How does a small helical protein hold on to a surface where hydrophobic side chains, exposed backbone and charges lie side by side? That was the problem posed by this site on a NIPSNAP domain-containing protein, and mutants of an 82-residue minibinder were ranked against it. Every structure and effect described here came from computation rather than measurement.

The target sequence: MAFYELRQYKILPGQMDRWVTYMEKTIIPFQVSKGMVITGSFRHESDNSVYIWTRRFENEAQCKELYAEVYESDTWKNDIAPSILEMMDRSAIQVTRIVPTEKSVTQ

The starting binder: MTLEEYQAQSEEIIRAVKAGEIPDPKEARALFMAVSEEAYNTVDPSDMDQFFKDQVNYMKRLMAEYKKYKAEHGLPDNDDWV

Computed backbone of the complex, before any changes:
Amino acid sequence: MAFYELRQYKILPGQMDRWVTYMEKTIIPFQVSKGMVITGSFRHESDNSVYIWTRRFENEAQCKELYAEVYESDTWKNDIAPSILEMMDRSAIQVTRIVPTEKSVTQ
Amino acid sequence: MTLEEYQAQSEEIIRAVKAGEIPDPKEARALFMAVSEEAYNTVDPSDMDQFFKDQVNYMKRLMAEYKKYKAEHGLPDNDDWV
């Protein structure tokens, strides 16, 4: 059954513009290249430390496969991941699994 | 706050974490985020480049302590996930 991850990150003070650029130019294109579906990318309207984005998975097995293809890759480990801790507090990541309701625009 | 005050407060957070005086990594992060927010909003503009260099350095050092904490408590080492 399809589900979404609603991911909420805390971004270091002053790093939000850099983080959004990194998400849009590097992280999202790489994840999409592996077959991930990125359904939203947002900054909080008033709290400049909060970034939110959403990903869709068709089922648990596909999710596990795509996680492995992205996060176990040499590109992720060596080229993408090292810069993340300069901008985002990984220990404050919140992930909520959600499913669409019948009339949601996104299914 | 001044850049020097930011540096002193950030170093104290790291010292306290290394000494085991802040055993909860969430608390250490919250303290650092608060100090960084105040500094970002109040340091002299001429110090802003150095502020960002220091912020990155301190975050790397805090994340290194968090990695040690996870290892000591048998927690997964998946810091490279986003």

The binder's second and third helices lay across two target loops, one around P13 and one around D89, while its tail reached toward target Y67, Y71 and W76. This design was the initial running best.

The first mutant was F52→S, in binder helix 3, where phenylalanine rested against target G14. The mutation appeared detrimental to predicted binding. No reliable pose emerged, so the contacts could not say why.

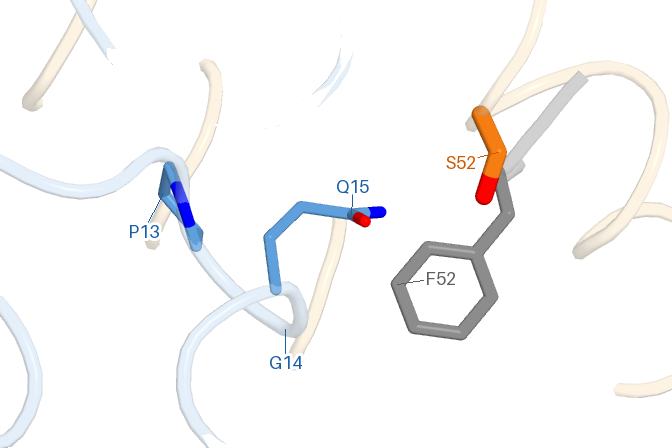
Binder F52→S beside target P13, G14 and Q15, with the old side chain gray, the new one orange and target residues blue. In every panel, a dashed line is a polar contact in that particular model; the text follows the consensus of the predictions, so the two can differ.

Next came Q55→W, one turn along that helix. The glutamine touched target L12 and hydrogen-bonded to Q15 and the backbone of P13. Under this mutation, predicted affinity fell sharply. The complex could not be modelled with confidence, but a bulky indole probably could not reproduce the amide's fit against the loop.

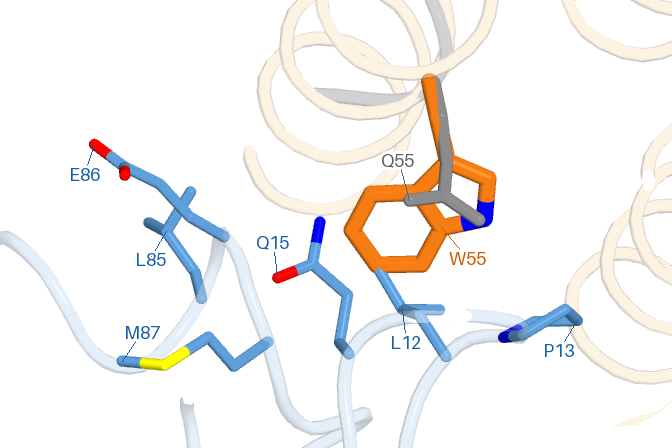
Binder Q55→W, laid onto the earlier design's pose, near target L12, P13, Q15 and L85.

Q55→N shortened the same side chain, which had reached target L12, P13 and Q15, by one carbon. The takeaway was that predicted binding deteriorated. The pose was again uncertain. Since asparagine kept the amide, the likely issue was reach, as hydrogen bonds need the proper distance and angle.

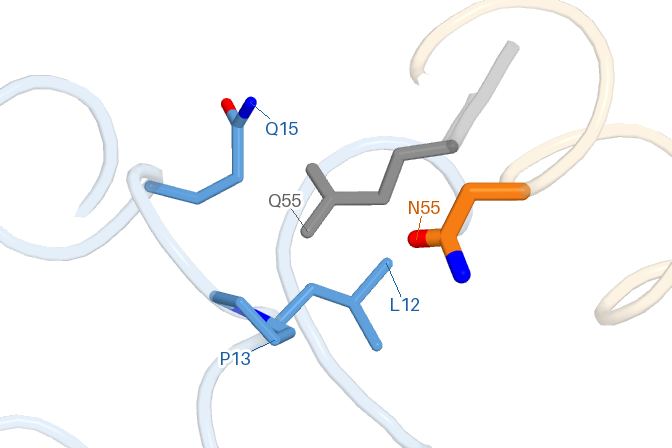
Binder Q55→N with target L12, P13 and Q15.

On binder helix 2, Y40→H replaced a ring that lay over target P13 and G14. The predicted call was little change in binding. Histidine covered the same residues, suggesting that a smaller ring could serve here. The running best kept its tyrosine.

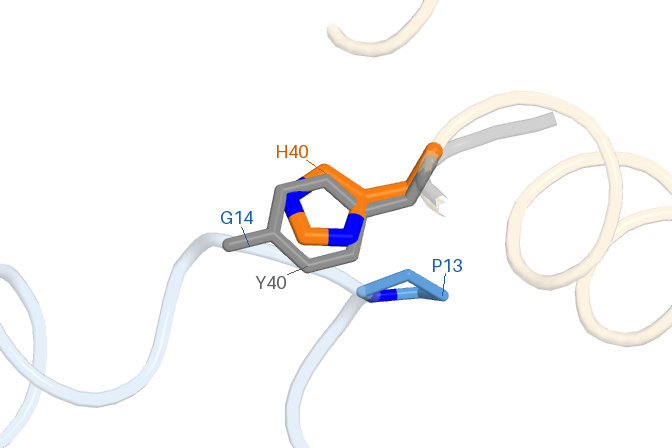
Binder Y40→H with target P13 and G14.

K60→A removed a helix 3 lysine that formed a salt bridge with target E86. Against the running best, the computed binding outcome was a wash. Alanine only grazed target L85. The bridge may have been worth little, as often happens when water competes for surface charges.

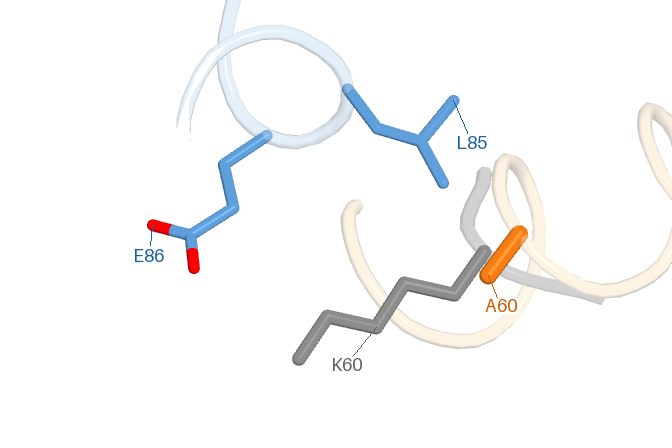
Binder K60→A with target L85 and E86.

E37→N neutralized a helix 2 glutamate that just brushed target P13. Once it was in the sequence, expected affinity was essentially unchanged. Asparagine stayed equally peripheral. Elsewhere, binder R29 met target A92 and binder M63 met target S91, while the hydrogen bond to target Q15 and the salt bridge to E86 disappeared, perhaps an even trade.

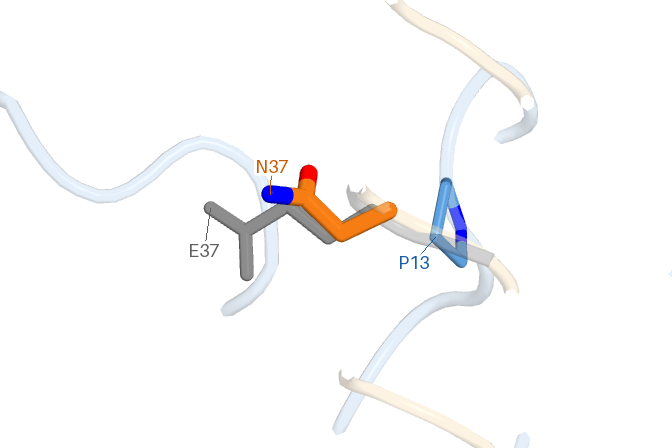
Binder E37→N beside target P13.

In the binder's tail, D80→Y changed a residue that made a backbone hydrogen bond with target W76. It appeared inconsequential for predicted binding. Tyrosine found no lasting partner, the pose shifted, and binder R29 lost its hydrogen bond to target S91. The contacts did not explain why this cost so little.

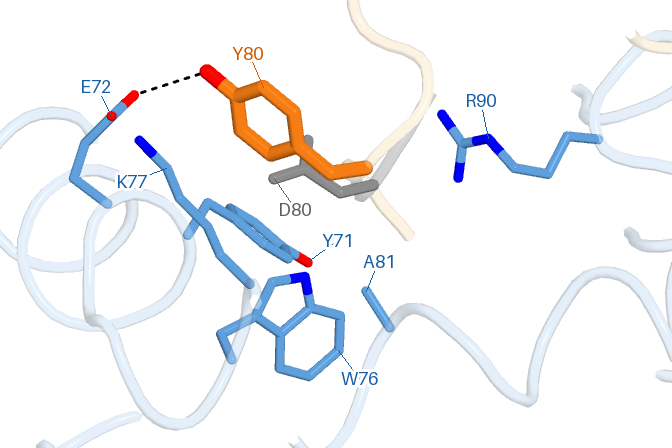
Binder D80→Y with target Y71, W76, K77 and R90.

F52→N returned to the phenylalanine resting on target G14. Under this mutation, modelled affinity held steady. Asparagine only skimmed target Q15, and binder M33, Q55 and K60 lost their respective contacts with target P13, Q15 and E86. The ring was apparently not indispensable, although nothing here showed why asparagine fared better than serine.

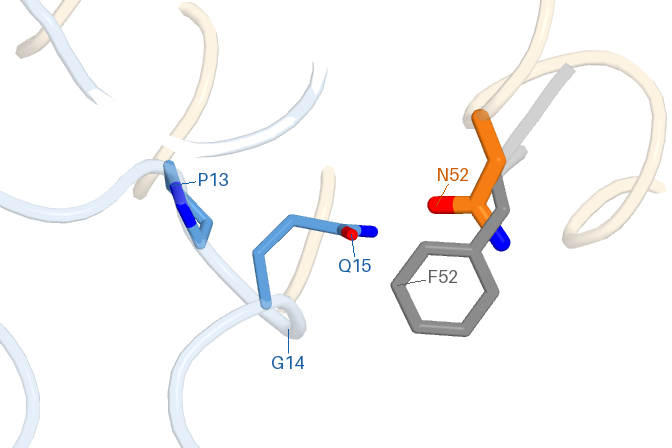
Binder F52→N with target P13, G14 and Q15.

F52→H put a smaller, polar ring in place of the one against target G14. The takeaway this time was weaker predicted binding. There was no trustworthy pose to inspect, but aromatic character alone seemed insufficient.

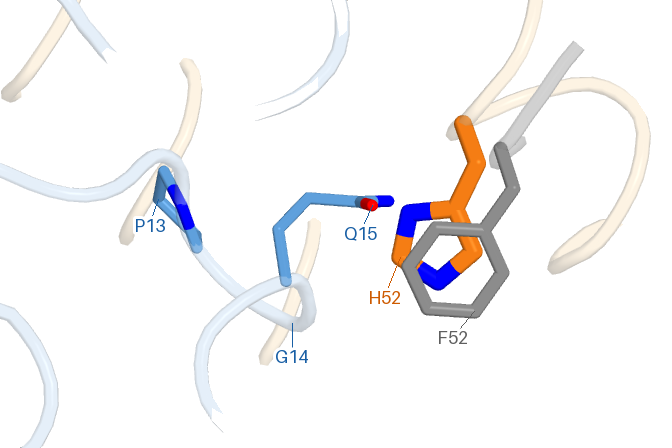
Binder F52→H with target P13, G14 and Q15.

F52→V offered target G14 a short, branched hydrocarbon instead of the ring. The predicted call was reduced binding, and the binder's placement was unresolved. With serine, histidine and valine all losing ground and asparagine tolerated, neither size nor hydrophobicity accounted for this position. The starting design remained the running best.

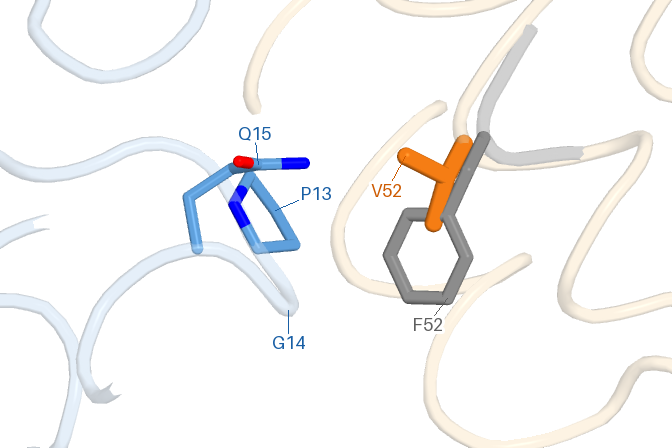
Binder F52→V with target P13, G14 and Q15.

Back in the tail, W81→K replaced a tryptophan that leaned on target Y67 and Y71. Relative to the running best, the predicted binding outcome was a gain. Lysine kept both tyrosine contacts and added a backbone hydrogen bond with target R7. Binder V82 also reached target W19, although the salt bridge to target E86 was lost. A slimmer, flexible side chain may have let the tail settle more closely. This mutant became the running best.

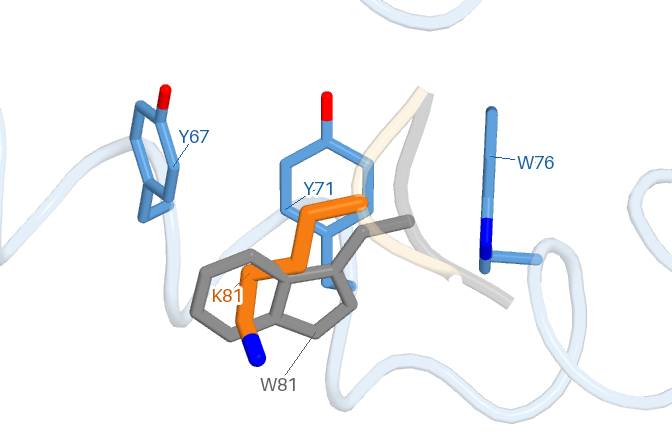
Binder W81→K with target Y67, Y71 and W76.

On that background, S36→R changed a helix 2 serine that sat against target P13. Once arginine was in place, expected affinity was far lower. No dependable structure resulted, but the likely reason was crowding, with a long, charged side chain placed where helix and loop came close together.

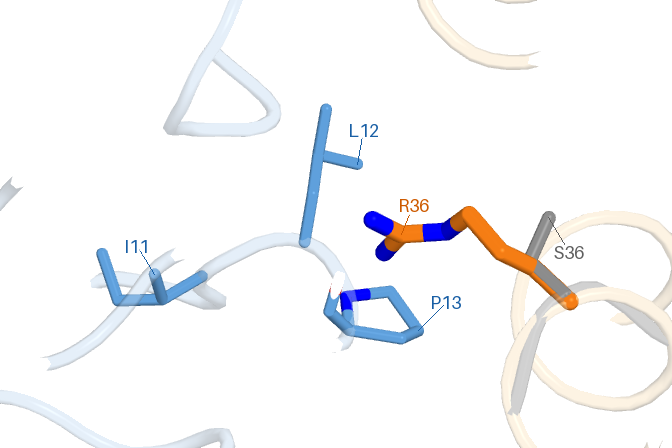
Binder S36→R, laid onto the earlier design's pose, with target I11, L12 and P13.

Also on helix 2, R29→I replaced an arginine that lay against target D89 and S91, making a salt bridge with the first and a hydrogen bond with the second. It appeared strongly beneficial to predicted binding. Isoleucine hardly reached either residue, but binder K26 now met target S91, and binder M33 met target D89. Removing the long arginine possibly helped the helix seat itself, though these contacts only partly explained so large a gain. The mutation joined K81 in the running best.

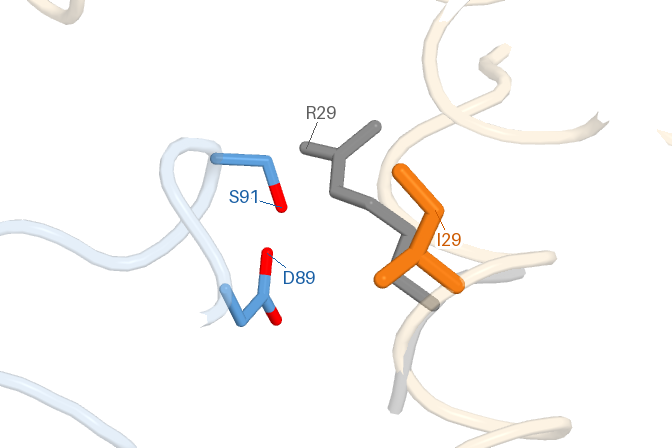
Binder R29→I with target D89 and S91.

Q55→F revisited the glutamine that touched target L12 and hydrogen-bonded to Q15 and the P13 backbone. Under this mutation, computed affinity dropped steeply. Phenylalanine kept the L12 contact but made neither hydrogen bond. Binder K26, S36 and F52 lost their contacts with target S91, P13 and G14, while binder I29 and M59 gained ones with target S91 and L85. Together with the tryptophan and asparagine mutants, this suggested that the loop needed a polar group held at glutamine's length.

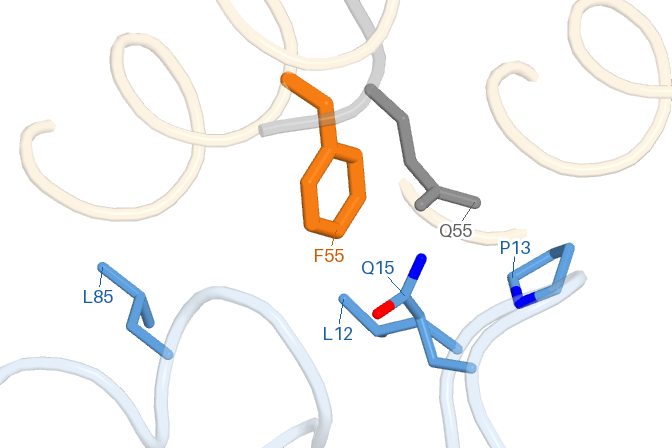
Binder Q55→F with target L12, P13, Q15 and L85.

M33→H altered a helix 2 methionine that spanned target L12, P13 and D89. The takeaway was that modelled binding deteriorated. Histidine kept L12 and D89, hydrogen-bonded to the latter and reached target K10, but it left P13. Binder M63 and D79 also gained contacts. Methionine's flexible, nonpolar fit over leucine and proline was probably worth more than these additions.

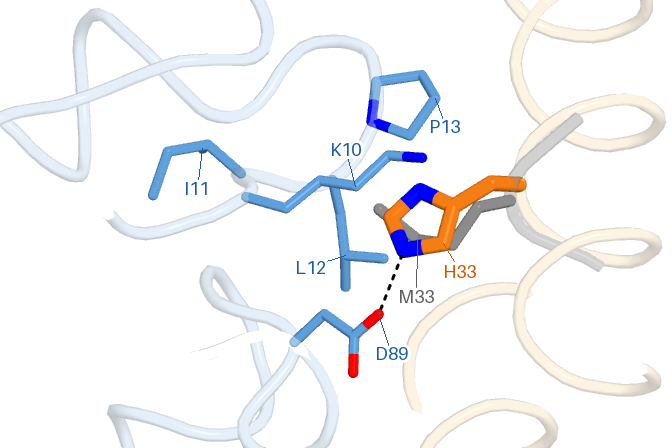
Binder M33→H with target K10, L12, P13 and D89.

On helix 3, M63→Y replaced a methionine that, in the running best, touched target R90. The predicted call was enhanced binding. Tyrosine kept R90 and extended to target L85 and S91, while binder M59 also reached L85. The broad ring plausibly covered the stretch between target helix and loop more fully. This mutation was carried forward alongside I29 and K81.

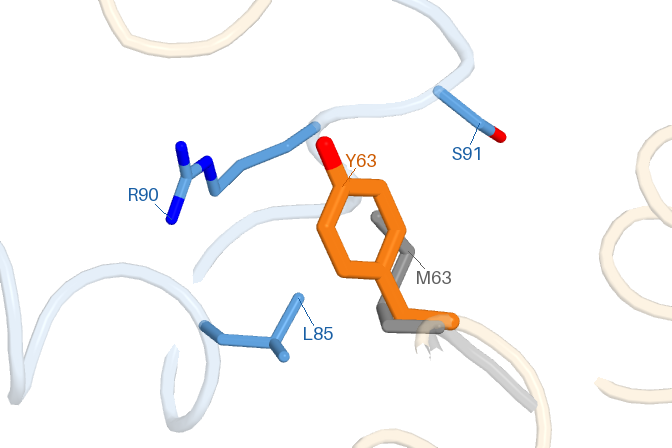
Binder M63→Y with target L85, R90 and S91.

K81→R exchanged the tail lysine, which lay against target Y67 and Y71 and made a backbone hydrogen bond with R7. Compared with the running best, the predicted binding outcome was a draw. Arginine preserved those interactions. Elsewhere, binder E37 met target P13, and binder F52 and Q55 engaged target Q15, without evident benefit. Either long, positive side chain seemed to suit the position, and lysine stayed.

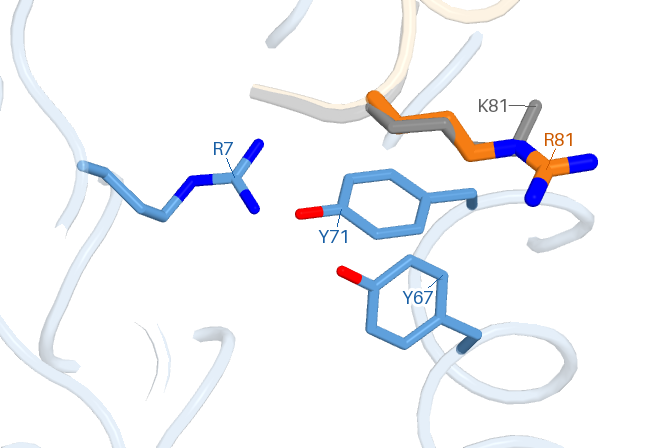
Binder K81→R with target R7, Y67 and Y71.

The best design overall therefore carried W81→K, R29→I and M63→Y, and its predicted binding was far better than that of the start, with a confidently modelled interface.

Its sequence: MTLEEYQAQSEEIIRAVKAGEIPDPKEAIALFMAVSEEAYNTVDPSDMDQFFKDQVNYMKRLYAEYKKYKAEHGLPDNDDKV

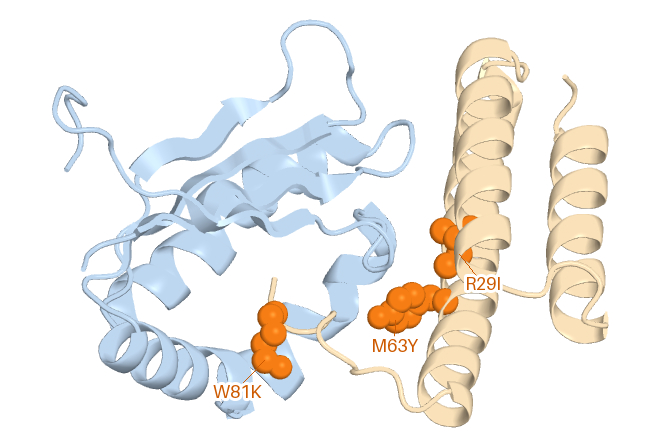
The final complex, with the target pale blue, the binder pale orange and side chains that differ from the start shown as orange spheres.

So what did this target want from a binder? At its L12 to G14 loop, the predictions favored binder Q55 for its hydrogen bond to the backbone, a flexible, nonpolar M33 and a small S36. Binder position 40 accepted tyrosine or histidine, and position 52 phenylalanine or asparagine. Along target L85 to S91, they favored a broad tyrosine at binder position 63, beside M59, and isoleucine over arginine at 29, while the salt bridges to target E86 and D89 seemed dispensable. In the binder's tail, they favored lysine or arginine at 81 against the target's tyrosines, with the untested V82 nestled among aromatic and aliphatic residues.

The predictions argued against shortening binder Q55 or making it aromatic, and against arginine at 36, histidine at 33, and serine, histidine or valine at 52. All of those mutations faced the target's P13 loop, which appeared to be the least forgiving part of the site.